Q: A tryptophan stands out on this target, a thioesterase: it sits in a loop beside a helix that offers both acidic and greasy side chains. The binder is a nanobody, and both chains are numbered sequentially from their first residue.
Target sequence: MSPRKSTTQAKLAEAPVANEATGTADATSKGGSDAALFVATLDVRWRDLDAFNHVNNANYLTYLEEARLQWLKGVREWFSETAMPVLAASTLNYRQSIAWPASLHIELRRERLGNSSITLAHRIVDADDTSRLYCDGHVVLVWMNPITGKPVSLPEAIRVAANEHKSD
Starting nanobody: QVQLVQSGGGLVQAGGSLRLSCAASVRIDSLLSMGWYRQAPGKQRELVADIFKTGSTFYADSGKGRFTISRDNAKNTVYLQMNRLKPEDTAVYYCHAIRGRGPYTFAWGQGTQVTVSS

The predicted pose of the binder on its target:
Amino acid sequence: MSPRKSTTQAKLAEAPVANEATGTADATSKGGSDAALFVATLDVRWRDLDAFNHVNNANYLTYLEEARLQWLKGVREWFSETAMPVLAASTLNYRQSIAWPASLHIELRRERLGNSSITLAHRIVDADDTSRLYCDGHVVLVWMNPITGKPVSLPEAIRVAANEHKSD
Amino acid sequence: QVQLVQSGGGLVQAGGSLRLSCAASVRIDSLLSMGWYRQAPGKQRELVADIFKTGSTFYADSGKGRFTISRDNAKNTVYLQMNRLKPEDTAVYYCHAIRGRGPYTFAWGQGTQVTVSS
Repeated sequence: MSPRKSTTQAKLAEAPVANEATGTADATSKGGSDAALFVATLDVRWRDLDAFNHVNNANYLTYLEEARLQWLKGVREWFSETAMPVLAASTLNYRQSIAWPASLHIELRRERLGNSSITLAHRIVDADDTSRLYCDGHVVLVWMNPITGKPVSLPEAIRVAANEHKSD
Repeated sequence: QVQLVQSGGGLVQAGGSLRLSCAASVRIDSLLSMGWYRQAPGKQRELVADIFKTGSTFYADSGKGRFTISRDNAKNTVYLQMNRLKPEDTAVYYCHAIRGRGPYTFAWGQGTQVTVSS
């Protein structure tokens, strides 16, 4: 018996936390500030599952990294020999387990632009039921010179690509 | 350091097909993505197609619907099937891979010429 719930009320919904309510309010689009910068779509693979038939938590990081790469690869000149992106920080909130089969939408939004960095908020939702939030959080990418190890200014192409959601 | 060895390519008539291959020196299921860029004379190198670690694929508009990227993990090889080729597909095609987490490590194949005669 899972210690979580059948102790009393067996109608175990893993009740979504209040974040579901807040997430819907913030999912608005337009005005440039609320629109997703990019939405990746991917299907969960059988091999992504753990022994409990849920996507292993480490694979959430893989999904998010792929979404970022899909966005970055659409930006010409997103890197150079002297300016490479580095993942400097990551925050993930695991809201619900993902089971197989599932198709996912991974939404990226620009939270902030710095001189050398961009902060991307992300949400992983079900592609067929966008009210089902699996994960949210943010990452900080910093462009670095890989030889010197020092931060460099964002490539202009990155600043332009994110510019519709300008931050200060 | 990832080594990428390309094969395939060559001269083909418009409307024909070619399959490009790219073998990696490491397990390709450890790479974040693999795919192809191409560079026509006098133009910048441009992305053609990618396959990601998760199996998701991306196709640039120029080849969408005509090109198919696939992989064989057992052979550490990625393939680009190019159908209904057009003279504007003429270019040097470079296999590309991304490995690691920041900084990303990038690898390029040696390039292979694809020439489509009209």
What does the starting interface look like?

A: The tryptophan is the target's Trp78, and the binder's third loop covers it with Ile98, Tyr104 and Phe106. On the neighbouring helix, the binder's Phe52 lies over the target's Glu66, Leu69, Gln70 and Lys73, while its Asp50 forms a salt bridge with Lys73. Binder Arg101 pairs with the target's Glu65. All of this, like every outcome we discuss, comes from computation; no binding has been measured. Each mutant is compared with the running best, which changes only when a mutant is predicted to bind better.

Q: Start with Phe106 in the third loop, which packs on the target's Trp78, Phe79 and Met84. If F106D were made, would binding to the target suffer?

A: No, it is predicted to hold about steady, so the running best stays as it is. Asp106 keeps only the contact with the target's Phe79, and Tyr104 loses its packing on Leu69. An acid is a poor match for greasy neighbours, so the unchanged prediction suggests that Phe106 contributes little here.

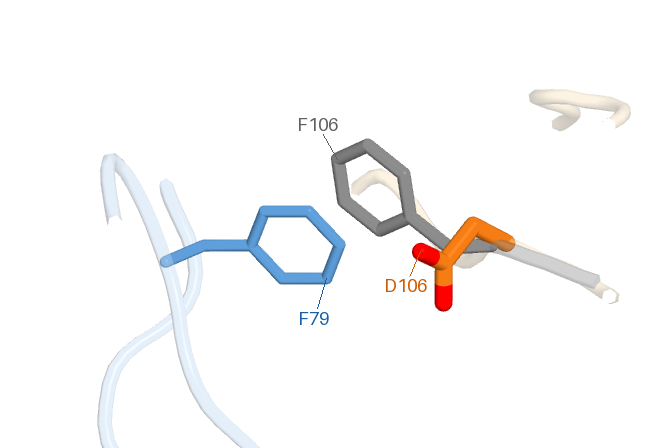
F106D beside the target's Phe79, with the old side chain in gray, the new one in orange and the target's residue in blue. Throughout, dashed lines are the polar contacts of just the one model drawn; the text goes by what most predictions agree on, which may be fewer bonds.

Q: Phe52, in the second loop, lies across the target's Glu66, Leu69, Gln70 and Lys73. I wonder if you could help me understand the effect of F52I on how well the binder recognises the target.

A: Recognition suffers badly in the prediction, and the substitution is dropped. The model no longer settles on a reliable placement for the binder, so there are no new contacts to read. Isoleucine is greasy too, but it is smaller and lacks the flat aromatic ring, which probably matters over this helix.

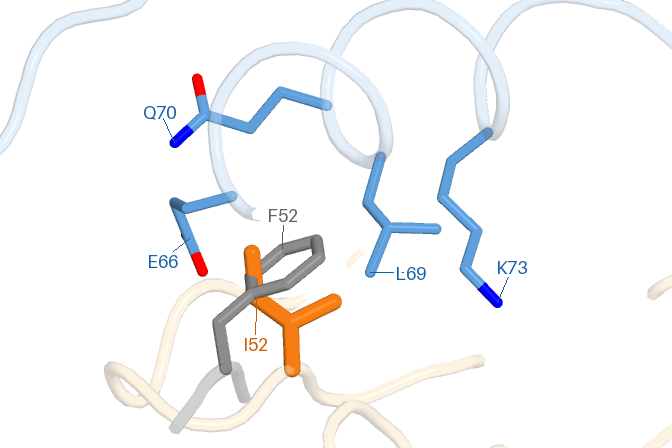
F52I at the target's Glu66, Leu69, Gln70 and Lys73.

Q: Now a pair in the third loop: G100N with Y104F. Gly100 makes only marginal contact with the target's Glu65, and Tyr104 packs on Leu69, Trp78 and Pro85. What does the pair do to binding?

A: Nothing notable; predicted binding is about the same, and the running best stands. Asn100 gains a hydrogen bond to the target's Glu65, but binder Arg101 loses its salt bridge with that same residue. Phe104 keeps all the packing of the tyrosine. One polar contact may simply be traded for another, though the pair can't show what each substitution does alone.

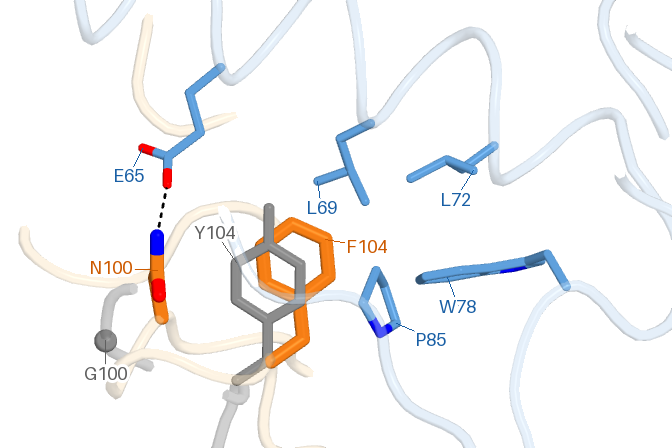
G100N and Y104F near the target's Glu65, Leu69, Leu72, Trp78 and Pro85.

Q: Another pair: F52N and F106P. Phe52 still covers the target's Glu66, Leu69, Gln70 and Lys73, and Phe106 still packs on Trp78, Phe79 and Met84. Is this mutant worth pursuing for binding?

A: No, it is predicted to bind far worse, and it is set aside. Again the model finds no dependable placement. Both substitutions remove an aromatic ring, so the fault can't be assigned to one, although the loss at position 52 fits what F52I shows.

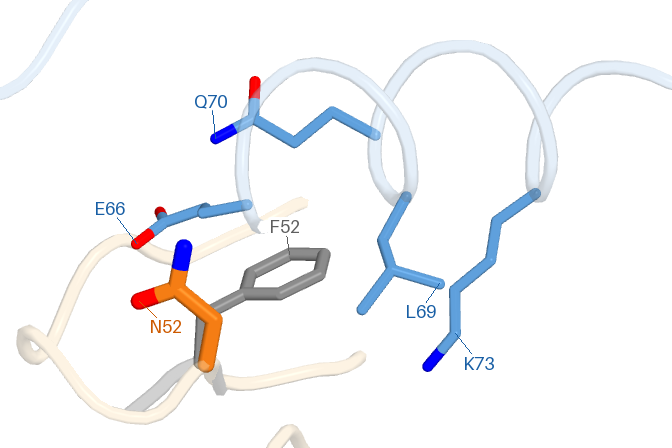
F52N laid onto the earlier pose, with the target's Glu66, Leu69, Gln70 and Lys73.

Q: Consider G100R together with F106M. Gly100 has little contact with the target's Glu65, while Phe106 packs on Trp78, Phe79 and Met84. If both were made, would binding to the target suffer?

A: No, binding is predicted to improve, and this mutant becomes the running best. Arg100 packs on the target's Glu65 and forms a salt bridge with it, taking over from Arg101, which loses its own. Met106 still packs on Trp78 and Phe79. Opposite charges at Glu65 and a flexible greasy side chain by Trp78 both suit their surroundings, but the pair doesn't reveal which matters more.

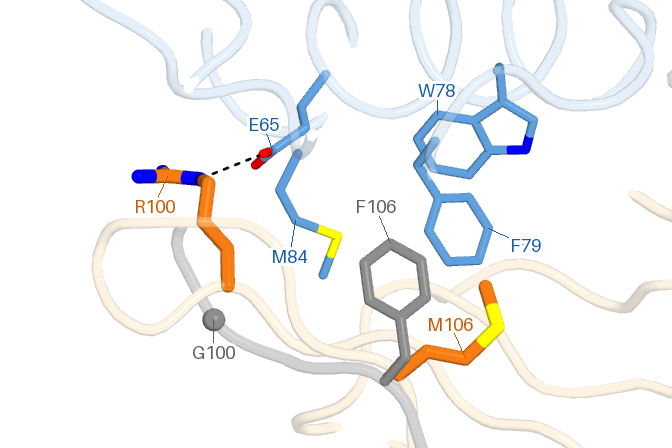
G100R and F106M near the target's Glu65, Trp78, Phe79 and Met84.

Q: Leu32, in the first loop, packs on the target's Glu65 and Leu69. I wonder what L32R does to how well the binder recognises the target.

A: Recognition suffers in the prediction, so Leu32 stays. The binder takes a different pose, in which Arg32 packs on the target's His105 and Thr130, hydrogen-bonds to His105 and forms a salt bridge with Glu107. A long charged side chain seems a poor replacement for leucine beside Leu69, and it finds an acidic partner elsewhere.

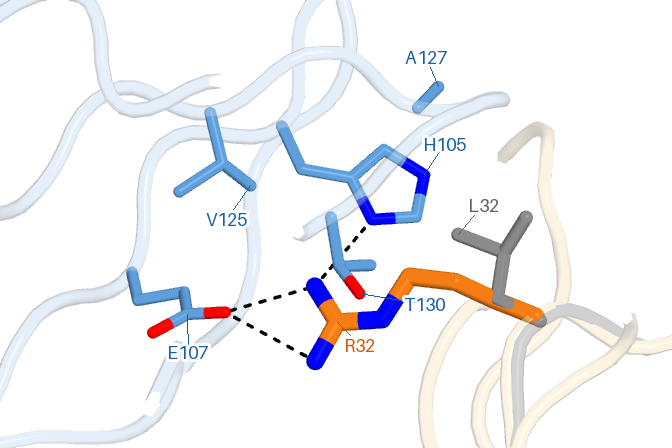
L32R in its new pose near the target's His105, Glu107, Val125, Ala127 and Thr130, with the old binder laid on.

Q: Asp50, in the second loop, packs on the target's Lys73 and forms a salt bridge with it. What does D50N do to binding?

A: It weakens predicted binding severely, and the aspartate is kept. The model gives no trustworthy placement for this mutant. Asparagine is nearly the same size as aspartate but carries no charge, so the likely loss is the attraction to Lys73.

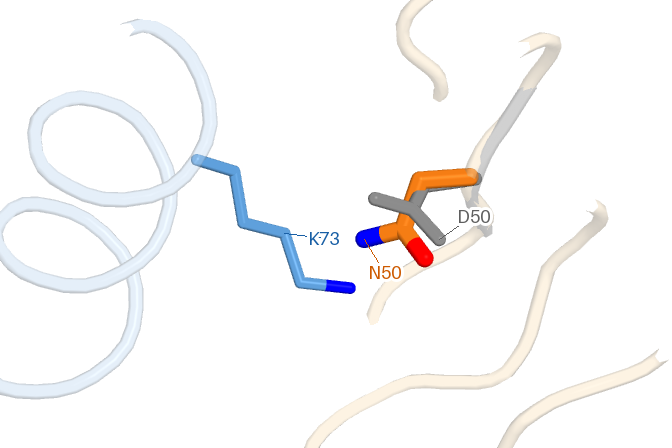
D50N laid onto the earlier pose, beside the target's Lys73.

Q: Pro103, in the third loop, only grazes the target's Pro85 and Val86. Is the P103A variant worth pursuing for binding?

A: Not for binding; the prediction is essentially unchanged, and proline remains in the running best. Ala103 grazes Val86 alone, while binder Thr54 picks up packing on the target's Leu42. A side chain with so little contact probably has little to lose.

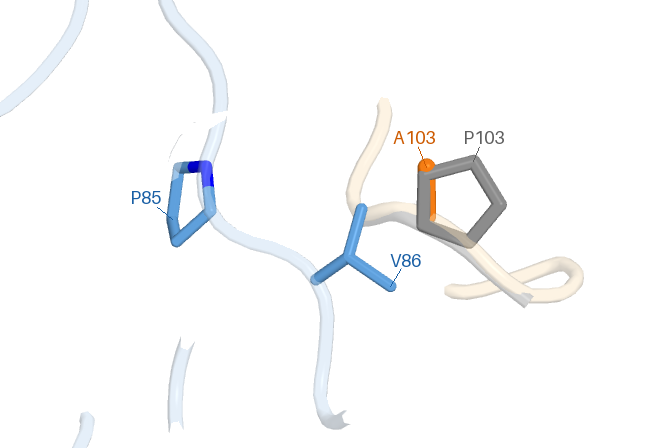
P103A near the target's Pro85 and Val86.

Q: Back to Tyr104, which in the running best hydrogen-bonds to the target's Glu65 and packs on Glu65, Leu69 and Pro85. If Y104W were made, would binding to the target suffer?

A: No, binding is predicted to improve, and the tryptophan is carried forward. Trp104 keeps those contacts and adds packing on the target's Leu72 and Trp78. Contacts also rearrange nearby: His96 now hydrogen-bonds to Lys73, and the side chain of Ser56 switches from Glu66 to the backbone of Thr41. The larger aromatic surface is the likeliest reason for the gain.

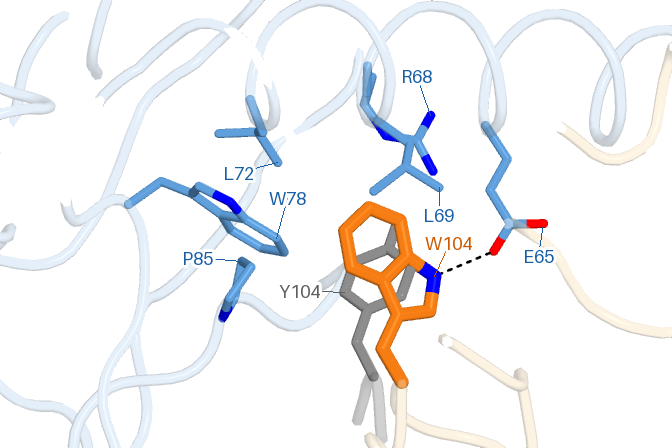
Y104W near the target's Glu65, Arg68, Leu69, Leu72, Trp78 and Pro85.

Q: Ser33, in the first loop, scarcely touches the target's Leu69 and Lys73. Could you help me understand the effect of S33N on recognition?

A: Recognition looks essentially the same in the prediction, so serine stays. Asn33 packs on the target's Leu69 and hydrogen-bonds to Lys73, and Tyr37 also gains a hydrogen bond to that lysine, but Leu47 stops packing on it. The new polar contacts may be offset by that loss.

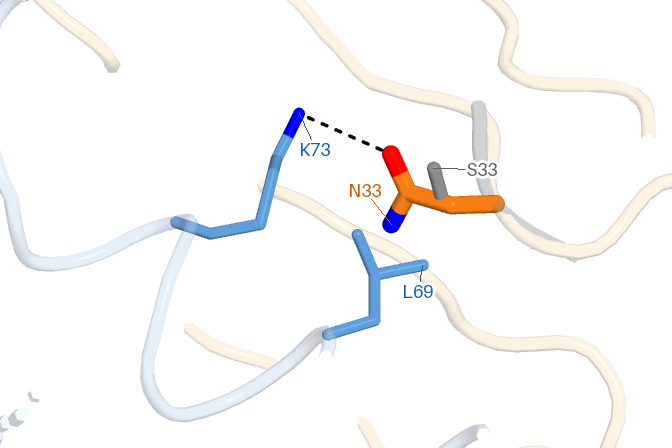
S33N near the target's Leu69 and Lys73.

Q: What does the pair L32G and D50Q do to binding? Leu32 now packs on the target's Glu65, and Asp50 holds its salt bridge and packing with Lys73.

A: It weakens predicted binding drastically, and neither substitution is kept. No reliable placement emerges. One change strips away a greasy side chain and the other removes a negative charge; the pair can't divide the blame, though D50N alone is also very damaging.

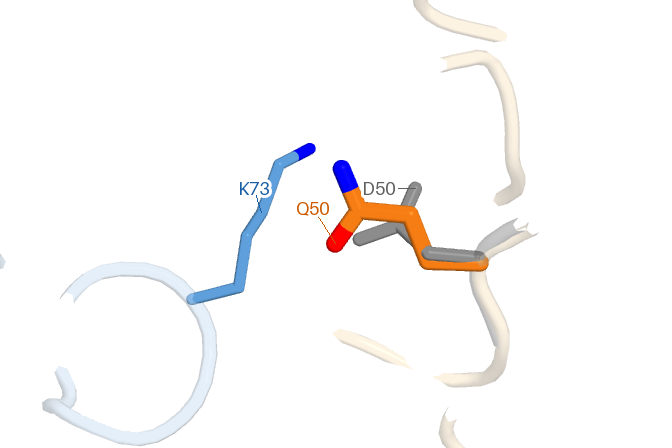
D50Q laid onto the earlier pose, beside the target's Lys73.

Q: Ser56, in the second loop, uses its side chain to hydrogen-bond to the backbone of the target's Thr41. Is S56Q worth pursuing?

A: Not for binding; it is predicted to be about level, and serine stays. Gln56 still hydrogen-bonds to Thr41 and now packs on Thr41 and Leu42, with Thr54 also packing on Leu42. The longer side chain reaches more of the target, but the contacts don't explain why that brings no benefit.

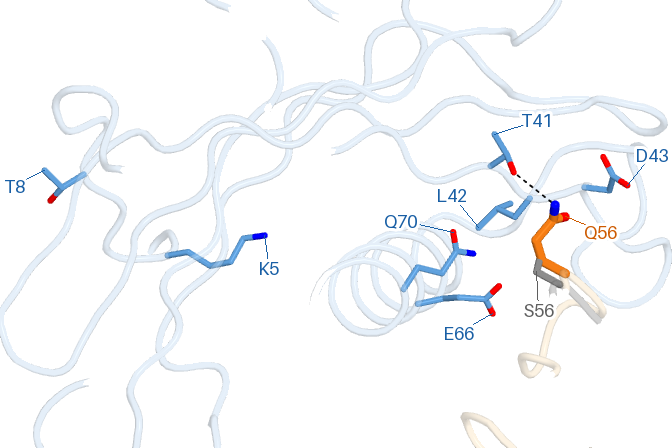
S56Q near the target's Lys5, Thr8, Thr41, Leu42, Asp43, Glu66 and Gln70.

Q: Take S33A with W104F. Ser33 has only slight contact with the target's Leu69 and Lys73; Trp104 hydrogen-bonds to Glu65 and packs on Glu65, Leu69, Leu72, Trp78 and Pro85. Would binding suffer?

A: Yes, binding is predicted to suffer greatly, and the running best keeps both residues. The model reaches no confident placement. Phenylalanine is smaller than tryptophan and can't form its side-chain hydrogen bond, a plausible weakness, but the alanine is changed at the same time.

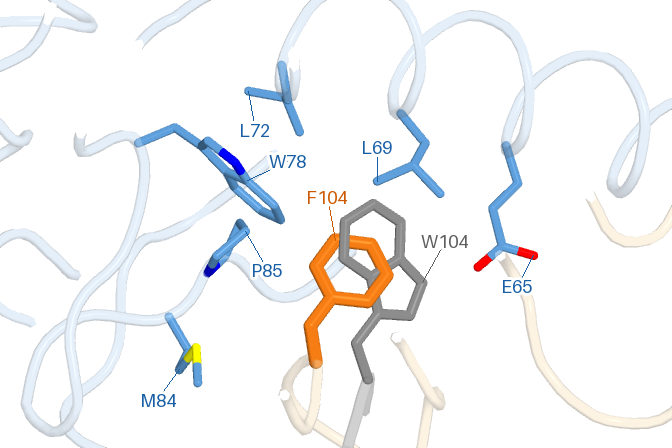
W104F near the target's Glu65, Leu69, Leu72, Trp78, Met84 and Pro85.

Q: With Ser33 still only brushing the target's Leu69 and Lys73, how does S33D affect recognition?

A: Recognition improves in the prediction, and Asp33 joins the running best. It packs on the target's Leu69 and forms a salt bridge with Lys73. Leu32 regains packing on Leu69, and Thr54 packs on Leu42, while Asp50 loses its packing on Lys73. A negative charge facing the lysine is the probable advantage, one the neutral asparagine lacks.

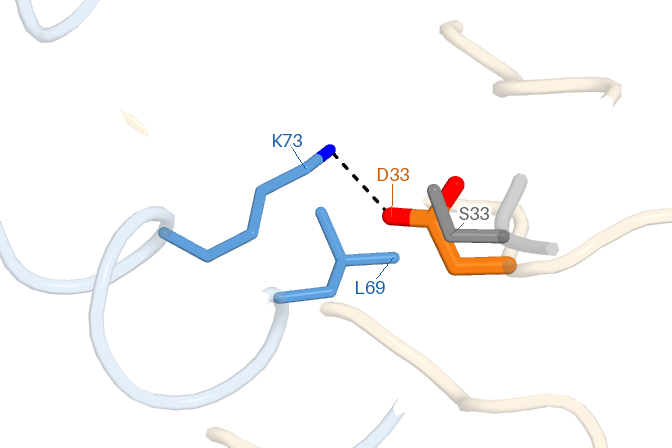
S33D near the target's Leu69 and Lys73.

Q: What does D33W combined with T54E do to binding? Asp33 packs on the target's Leu69 and bridges to Lys73. Thr54 packs on Leu42 and Glu66, and hydrogen-bonds to Glu66 through both backbone and side chain.

A: It weakens predicted binding dramatically, so both original residues remain. No dependable placement is found. The pair removes a negative charge near Lys73 and adds one near Glu66, both unfavourable on charge grounds, but their separate effects are unknown.

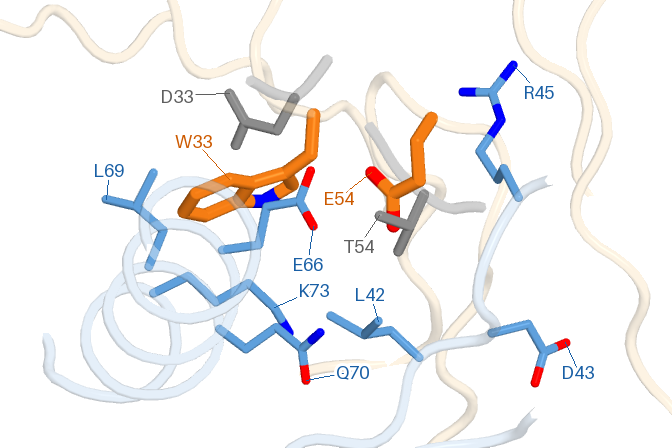
D33W and T54E near the target's Leu42, Asp43, Arg45, Glu66, Leu69, Gln70 and Lys73.

Q: Is D33Y, on its own, worth pursuing? It replaces the same packing on the target's Leu69 and salt bridge with Lys73.

A: No, it is predicted to bind far worse, and Asp33 stays. Tyr33 packs on both Leu69 and Lys73, but the pose shifts, and binder Asp29 loses its salt bridge with the target's Arg47. Tyrosine is bulky and uncharged, so it probably crowds this spot without replacing the attraction to Lys73.

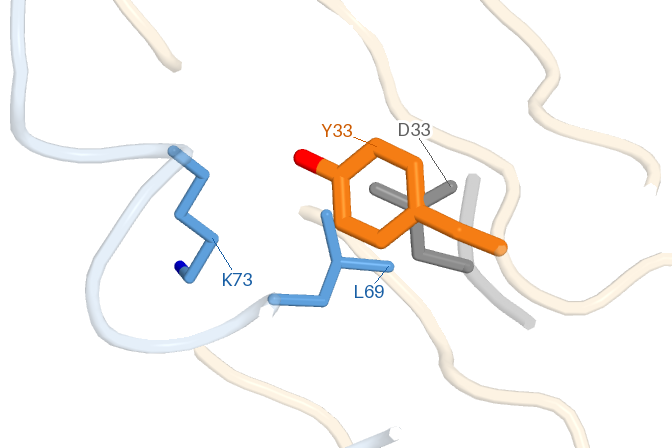
D33Y near the target's Leu69 and Lys73.

Q: Lys53, in the second loop, makes only faint contact with the target's Arg45 and Glu66. If K53Y were made, would binding suffer?

A: Yes, a large loss is predicted, and the lysine is retained. The pose shifts, leaving Tyr53 grazing the target's Thr62 and Glu65. Phe52 no longer packs on Lys73, and Asp29 loses its bridge to Arg47. The direct contacts of residue 53 are too slight to explain so large a drop.

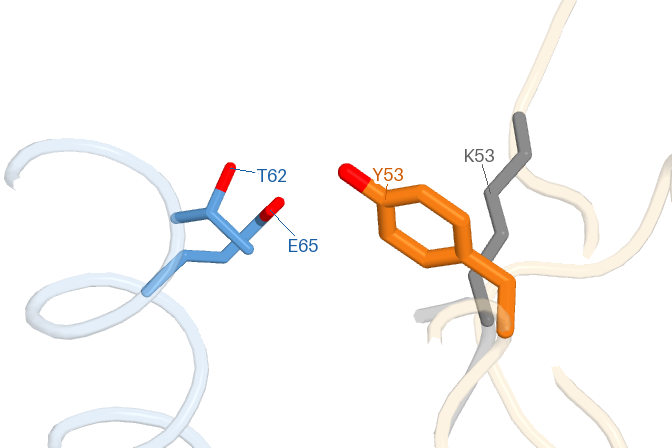
K53Y near the target's Thr62 and Glu65, with the old binder laid onto the new pose.

Q: Asp29, in the first loop, forms a salt bridge with the target's Arg47. What is the effect of D29S on recognition?

A: Recognition looks about the same in the prediction, and aspartate stays in the running best. Ser29 makes no steady contact with the target. Losing the bridge costs little here, so that attraction probably adds little overall.

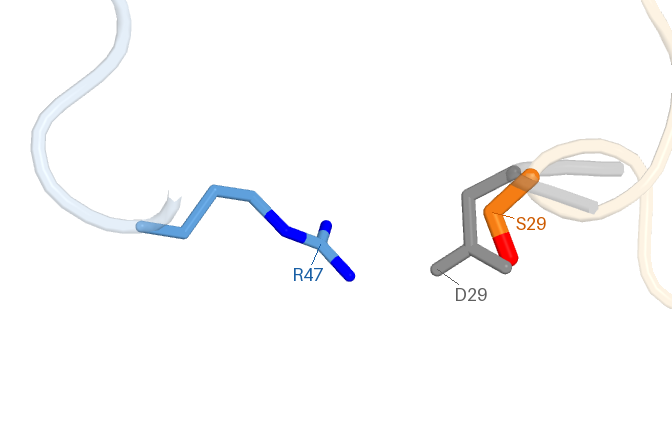
D29S near the target's Arg47.

Q: Which design stands as the overall best?

A: It is the starting nanobody with G100R, F106M, Y104W and S33D, and it is predicted to bind far better than the start.
Final nanobody: QVQLVQSGGGLVQAGGSLRLSCAASVRIDSLLDMGWYRQAPGKQRELVADIFKTGSTFYADSGKGRFTISRDNAKNTVYLQMNRLKPEDTAVYYCHAIRRRGPWTMAWGQGTQVTVSS

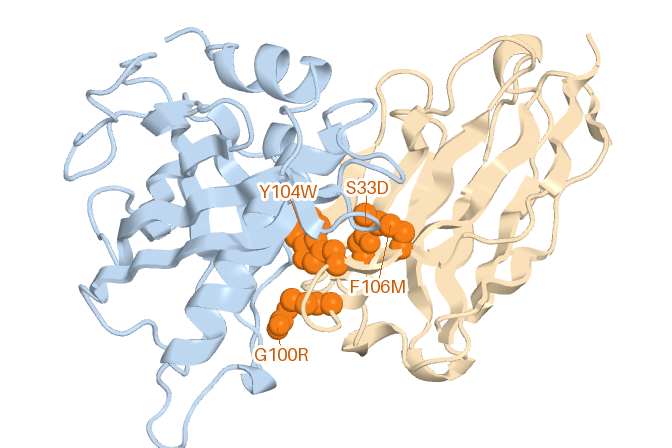
The whole final complex, with the target in pale blue, the binder in pale orange and the side chains that differ from the start as orange spheres.

Q: So what does this target want from a binder?

A: The predictions favor negative charge around the target's Lys73: aspartate at position 50, where asparagine alone is very damaging, and aspartate at 33, where serine and asparagine are weaker and tyrosine is far worse. They favor phenylalanine at 52, over the helix, and a large aromatic at 104, where tryptophan surpasses tyrosine among Glu65, Leu69, Leu72, Trp78 and Pro85. Leucine suits 32 better than arginine does.

Arginine at 100 offers Glu65 an opposite charge, and methionine at 106 suits the greasy patch by Trp78, but they arrive together, so their shares of the gain stay unknown. Position 106 also tolerates aspartate in the starting design. Positions 29, 56 and 103 look forgiving for the single changes tried. Lysine at 53 is best left alone, since tyrosine there is costly for reasons the contacts don't settle. Threonine at 54 is a sensible choice beside Glu66, though glutamate is tried there only alongside another change. Above all, the predictions advise against removing the charge at 50 or the aromatic ring at 52, and against putting a bulky, uncharged ring at 33.